The target is acyl carrier protein from Mycobacteriales: MSDHISDALNSILEEDLDLSLADVTRSSLLIEDLGVDSVAFAIGVVAIEERLGVKLTEREMSQAASVGDLEDLIRSKVGS

The starting design is an 83-residue minibinder: SARRETERLIRIFEIVAENPPRMTEAEIDNFFERLDEYVPARSVKSLLRELREEYKRLTREGLPPEEIVRRMLDRLREFLRQQ

The site is a mostly helical surface where the target's hydrophobic V39, A42, I43, V45 and V46 lie among its acidic D16, D18, E49, E50 and E58. The binder faces it with helices 1 and 2. All structures and binding effects described here are computed, and none is measured. Each step mutates the working design, meaning the best binder so far, and residues belong to the binder unless identified as the target's.

## Step 1: A17G

A17, in helix 1, makes no lasting contact with the target. If A17G were made, would binding suffer?

No, it is predicted to hold steady. Glycine makes no contact either, and the helix apparently tolerates its flexibility. The starting sequence remains the working design.

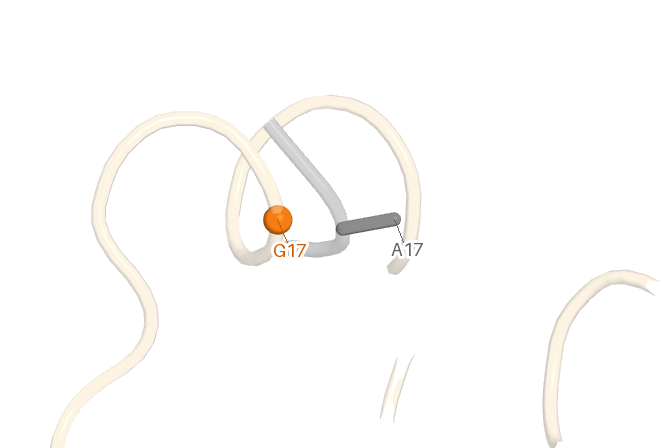
A17G, with the old side chain gray and the new one orange; target residues, blue in these close-ups, are too distant to appear here. Each close-up shows one of several predicted models, with close polar atoms joined by dashes; only those that persist from model to model count as bonds in the text.

## Step 2: M23V

M23, in a loop, just grazes target V39. Does M23V leave binding unchanged?

Yes, predicted binding is about the same. Valine loses that touch, which probably contributed little, while I15 picks up target F41. M23 stays.

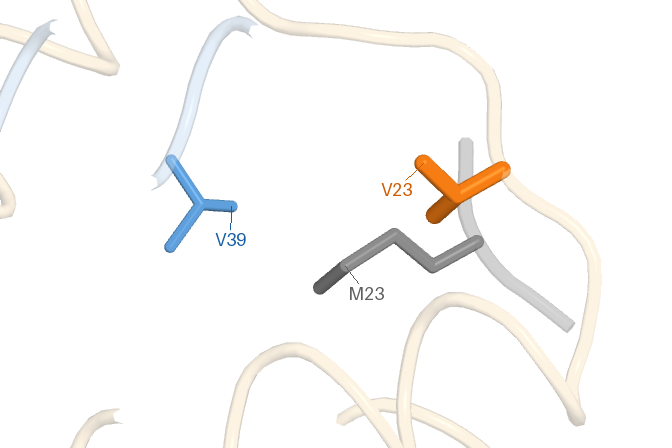
M23V beside target V39.

## Step 3: A26E and V69I

Neither A26 in helix 2 nor V69 in helix 4 engages the target. How is binding affected by A26E with V69I?

It isn't, really, according to the prediction. Both new side chains also stay clear of the target, which likely explains why. Neither is kept.

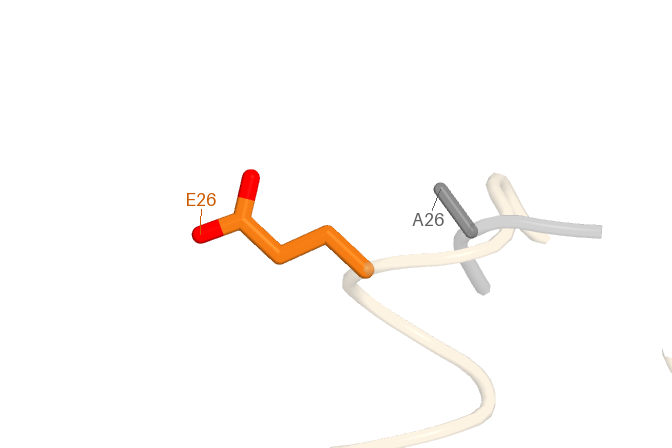
A26E, with no target residue near enough to show.

## Step 4: E37K

E37, in helix 2, has no steady partner on the target. Does E37K improve binding, or is it a liability?

It improves predicted binding. Lysine forms a salt bridge with D18, in a target loop, and I15 gains contact with target F41. Replacing a negative charge with a positive one probably suits this acidic edge of the site. E37K joins the working design.

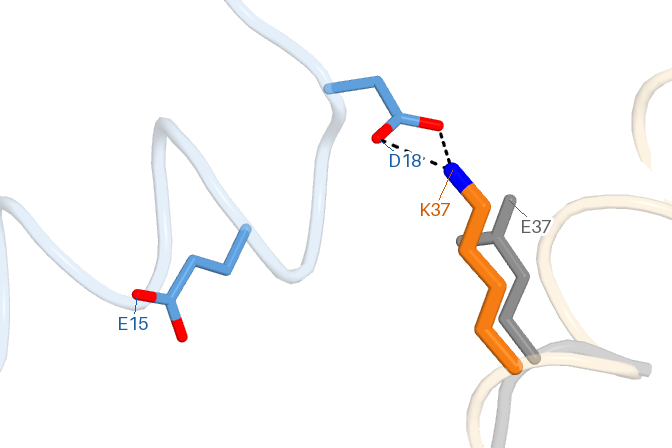
E37K with target E15 and D18.

## Step 5: R34L

R34, in helix 2, forms a salt bridge with target D37 and rests against target I43. Does R34L reduce binding?

No, it greatly increases predicted binding. Leucine gives up the salt bridge but nestles against target L17 and I43. Elsewhere, V16 and P21 now meet target V39, and Y38 reaches target V46. A compact nonpolar side chain seems to fit here better than a long charged one, letting its neighbors settle closer. R34L is carried forward.

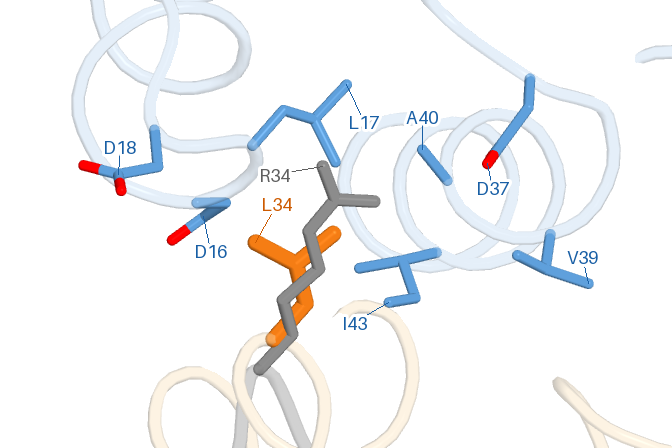
R34L among target residues including L17, D37 and I43.

## Step 6: Y38F

Y38, in helix 2, lies against target D16, I43, V46 and A47, and hydrogen bonds to the target's E50 and A47 backbone. If Y38F were made, would binding suffer?

No, it is expected to hold steady. Phenylalanine cannot make those hydrogen bonds but still touches target D16, I43 and A47, suggesting that the hydroxyl brings little net benefit. The mutation is not kept.

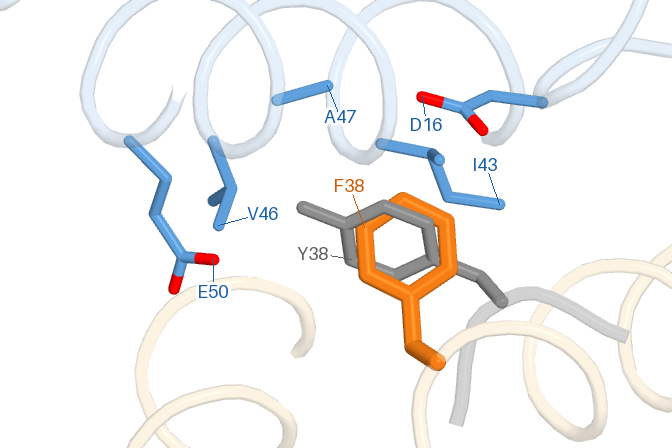
Y38F with target D16, I43, V46, A47 and E50.

## Step 7: L34G

L34 sits against target L17 and I43. Does L34G leave binding unchanged?

No, predicted binding goes down sharply. Glycine hardly reaches target I43, and Y38 loses its hold on target V46 and A47. Removing the side chain probably leaves a gap in the hydrophobic interface and may also loosen helix 2. L34 stays.

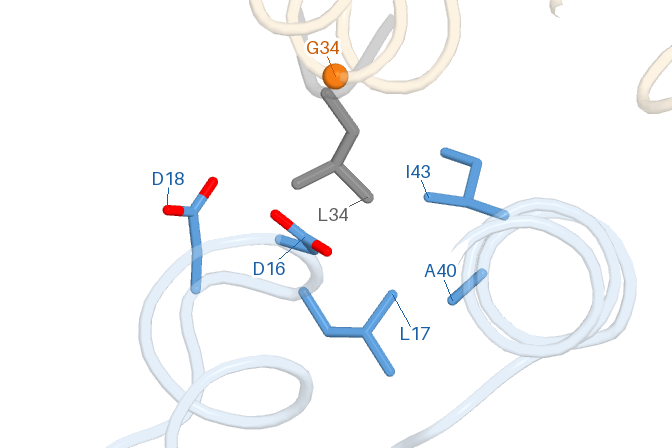
L34G among target residues including L17 and I43.

## Step 8: R11K

R11, in helix 1, leans on target V46 and forms a salt bridge with target E49. How is binding affected by R11K?

Hardly at all, as modelled. The shorter lysine loses the bridge and only brushes target V46. Y38 also shifts its hydrogen bonding from target A47 and E50 to target D16. The bridge appears dispensable, though R11 is retained.

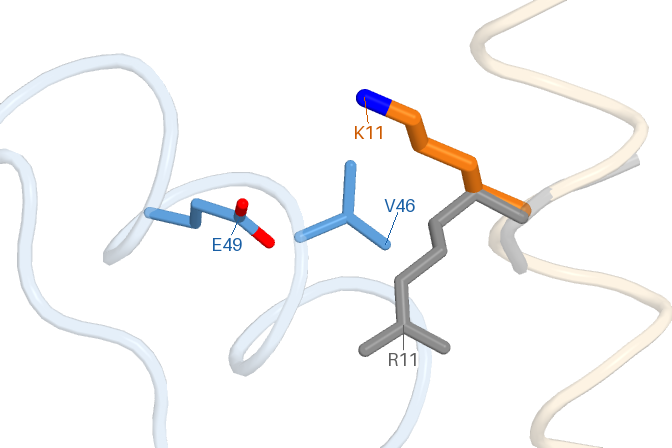
R11K with target V46 and E49.

## Step 9: R8N

R8, in helix 1, lies against target E50 and pairs with its charge. Does R8N improve binding, or is it a liability?

Neither; it is predicted to be neutral. Asparagine contacts target V46 and E50, while Y38 loses several contacts. R4 takes over the salt bridge to target E50, which may compensate. R8 stays.

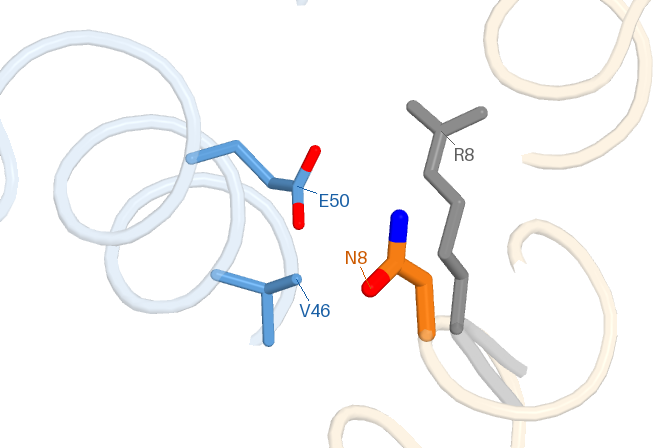
R8N with target V46 and E50.

## Step 10: E33R and Y38L

In helix 2, E33 has no lasting target contact, while Y38 touches target D16, I43, V46, A47 and E50. Does combining E33R with Y38L reduce binding?

No, it increases predicted binding. R33 forms a salt bridge with target D18, while L38 keeps only the contact with target D16. The charge reversal may suit the acidic surface, and the smaller leucine may fit more easily, but this step cannot separate their effects. Both enter the working design.

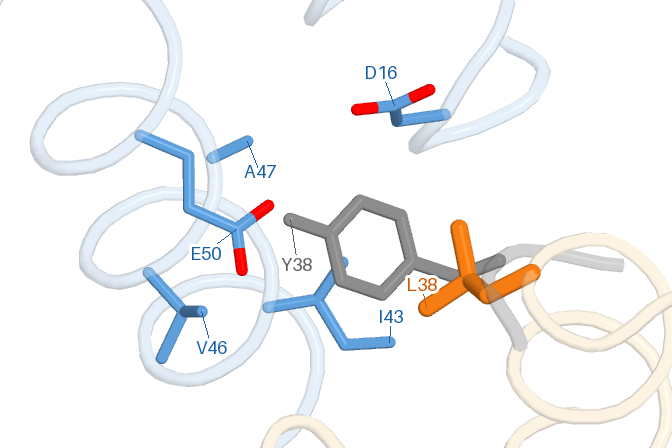
Y38L with target D16, I43, V46, A47 and E50.

## Step 11: I15A and N19Q

I15, in helix 1, rests on target A42 and V45, and the loop residue N19 skims target E58. If I15A and N19Q were made, would binding suffer?

No, computed binding would hold steady. Alanine still meets target A42, and glutamine grazes target E58 and R59. R11 loses its bridge to target E49, and I12 its contact with target A42. The contacts do not explain why these losses cost so little. Neither mutation is kept.

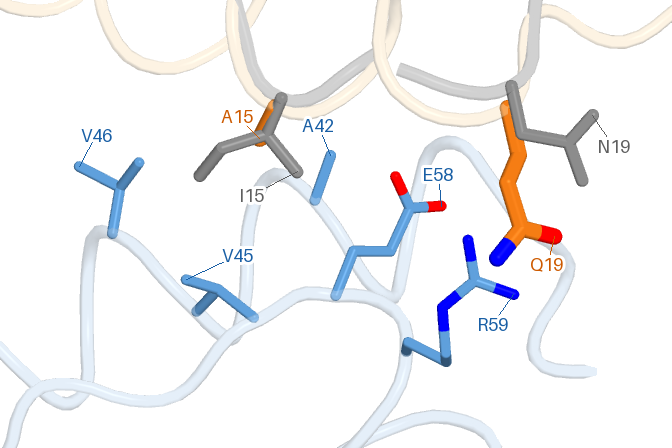
I15A and N19Q with target A42, V45, V46, E58 and R59.

## Step 12: I15V

I15 again starts against target A42 and V45. Does I15V leave binding unchanged?

Yes, it is essentially unchanged in the prediction. Like alanine, valine keeps target A42 and loses target V45, so the longer reach seems unnecessary. I15 stays.

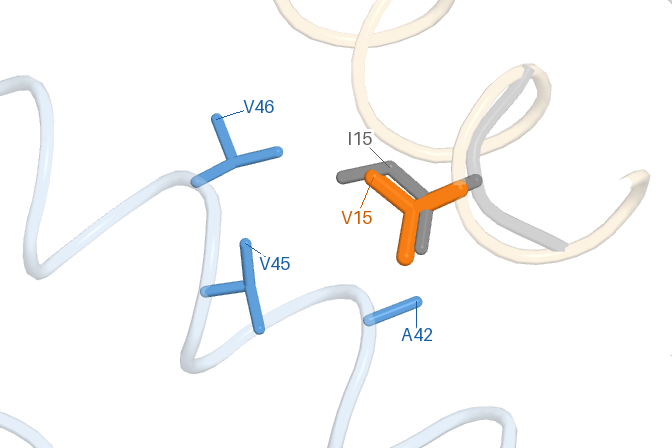
I15V with target A42, V45 and V46.

## Step 13: R11K

With R33 and L38 now in place, R11 still contacts target V46 and bridges to target E49. How is binding affected by R11K in this setting?

Predicted binding barely moves. Lysine again drops the bridge and only skims target V46. Competition from water may leave this charge pair worth little. The working design keeps R11.

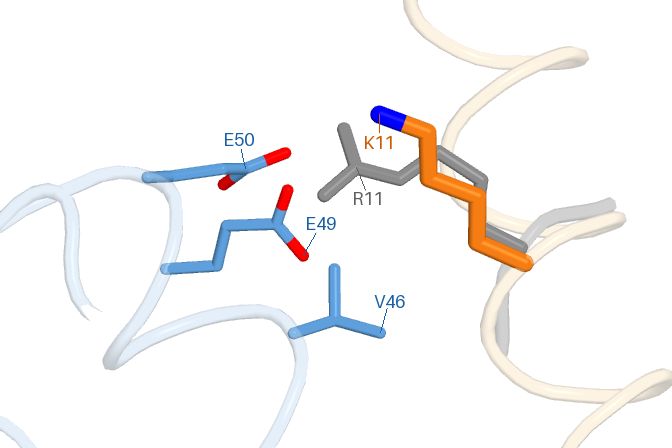
R11K with target V46, E49 and E50.

## Step 14: I12G and R33W

I12, in helix 1, fits against target A42, I43 and V46, while R33 bridges to target D18. Does I12G with R33W improve binding, or is it a liability?

The pair is a severe liability for predicted binding. Glycine scarcely reaches target A42 and V46, and tryptophan lies against target D18 with no charge to offer. K37 loses its own bridge to that residue, and V16 and P21 leave target V39, although R8 and L38 gain target V46. A hole in the hydrophobic contact and the lost charge pairs could both contribute. Neither mutation is kept.

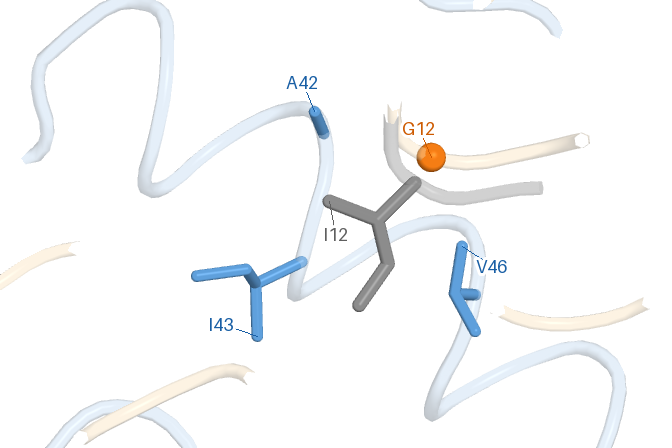
I12G with target A42, I43 and V46.

## Step 15: F31L and L34I

In helix 2, F31 covers target V39 and I43, and L34 meets target L17 and I43. Does F31L with L34I reduce binding?

Yes, it reduces predicted binding. L31 keeps only target V39, and I34 makes just glancing contact with target D16, L17 and I43. I12 also loses target A42, while P21 and M23 lose target V39. Both replacements are hydrophobic, so size and shape probably matter, though neither mutation can be blamed alone. F31 and L34 stay.

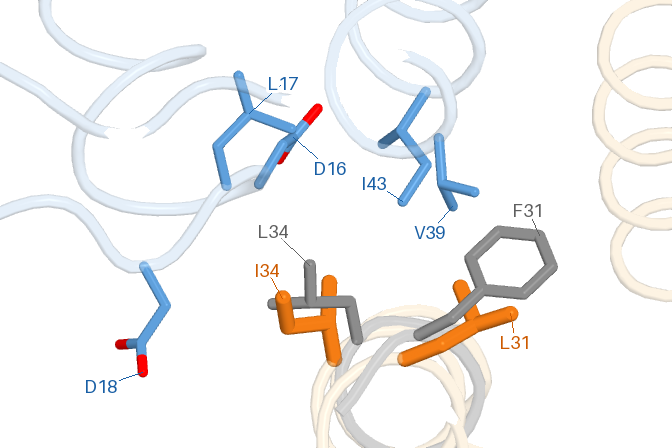
F31L and L34I with target D16, L17, D18, V39 and I43.

## Step 16: V16L

V16, in helix 1, touches target V39. Does V16L leave binding unchanged?

Yes, modelled binding stays about level. Leucine spreads across target S38, V39 and A42, while I15 gains target F41 and L34 gains target D18. However, P21 loses target V39, so the extra bulk may rearrange the packing without improving it. V16 stays.

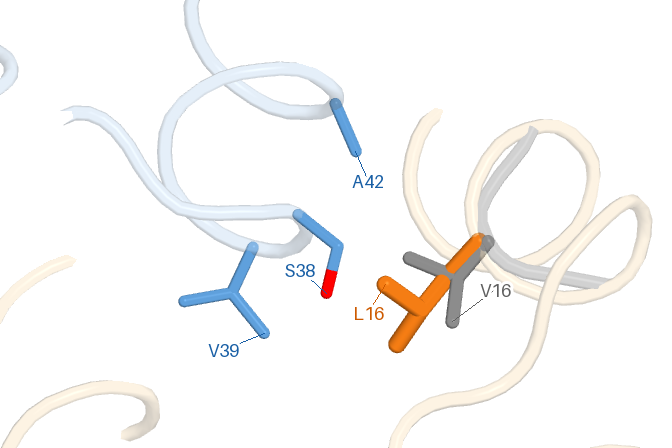
V16L with target S38, V39 and A42.

## Step 17: R8M and S46R

R8 pairs with target E50, while S46, in helix 3, has no steady target contact. How is binding affected by R8M with S46R?

It isn't, really, in the prediction. Methionine trades the salt bridge for nonpolar contact with target V46, and R46 finds no target partner. As with R8N, position 8 seems not to need a charge. Neither mutation is kept.

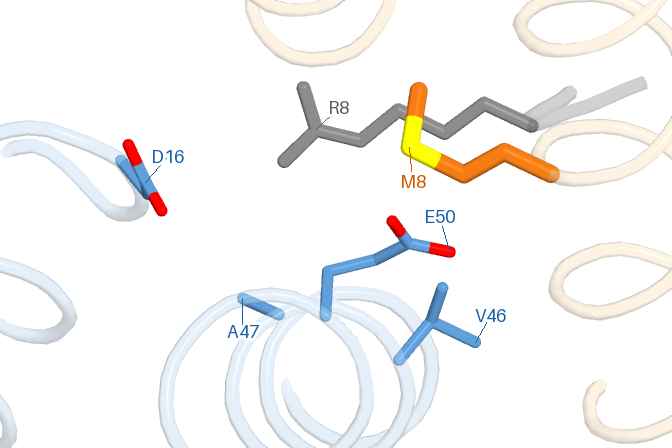
R8M with target D16, V46, A47 and E50.

## Step 18: R33N

R33 forms a salt bridge with target D18. Does R33N improve binding, or is it a liability?

Neither; the computed effect is neutral. Asparagine makes no lasting target contact, but K37 already pairs with target D18, perhaps making a second bridge redundant. The gain in step 10 may therefore owe more to Y38L, or to removing the negative charge of E33. R33 stays.

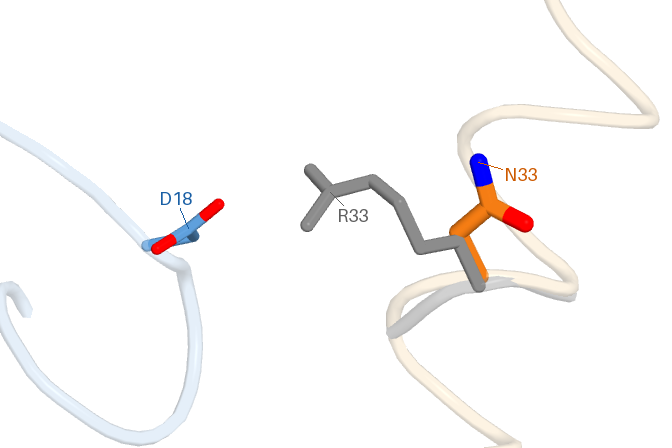
R33N beside target D18.

## Step 19: R33G and L35H

R33 bridges to target D18, and L35, also in helix 2, rests on target I43. Does R33G with L35H reduce binding?

Yes, binding is predicted to fall. Glycine makes no target contact, histidine still meets target I43, and R11 loses its bridge to target E49. Each lost bridge has proved dispensable on its own, so likelier causes are glycine loosening the helix or polar histidine suiting a hydrophobic spot poorly. This step cannot tell them apart, and neither mutation is kept.

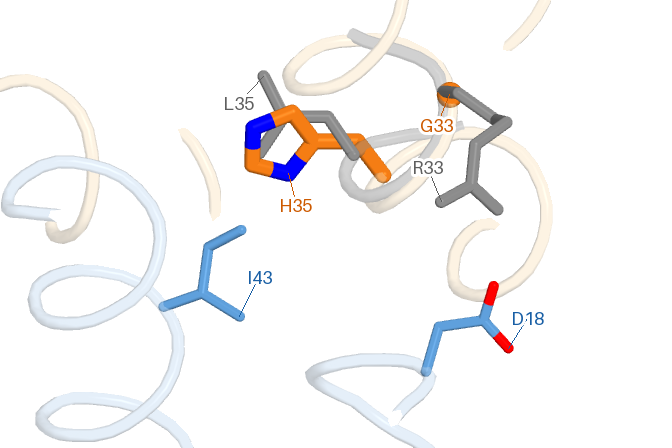
R33G and L35H with target D18 and I43.

## The final design and what the target wants

The best design overall carries E33R, R34L, E37K and Y38L: SARRETERLIRIFEIVAENPPRMTEAEIDNFFRLLDKLVPARSVKSLLRELREEYKRLTREGLPPEEIVRRMLDRLREFLRQQ

It is predicted to bind far better than the start, and its interface is modelled with confidence.

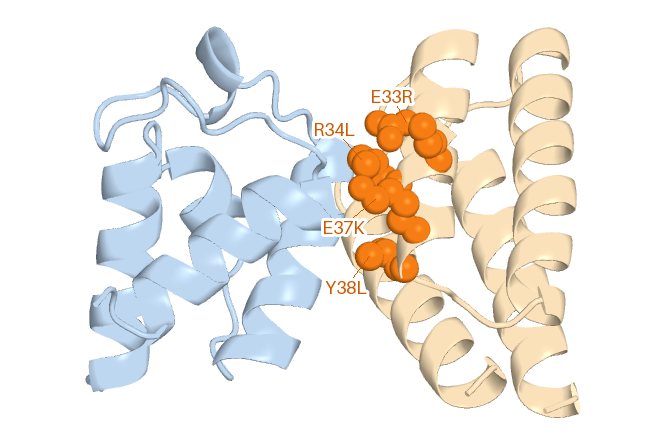
The final complex, with the target pale blue, the binder pale orange and the side chains that differ from the start shown as orange spheres.

The predictions favor a closely fitted hydrophobic center over target L17, V39, A42, I43 and V46. Leucine at binder position 34 has the clearest support, far outperforming both arginine and glycine. I12, F31 and L35 also appear to need their bulky nonpolar side chains, although that evidence comes from paired mutations. At position 38, leucine serves without an aromatic ring or a hydroxyl.

Near target D18, the predictions favor lysine over glutamate at binder position 37, while position 33 accepts either arginine or asparagine. Positions 8, 11, 15 and 16 tolerate the replacements tried, and the salt bridges to target E49 and E50 seem to add little.

The predictions weigh against acidic side chains facing target D18, against glycine or polar groups in the hydrophobic center, and against assuming that one hydrophobic shape can stand in for another there.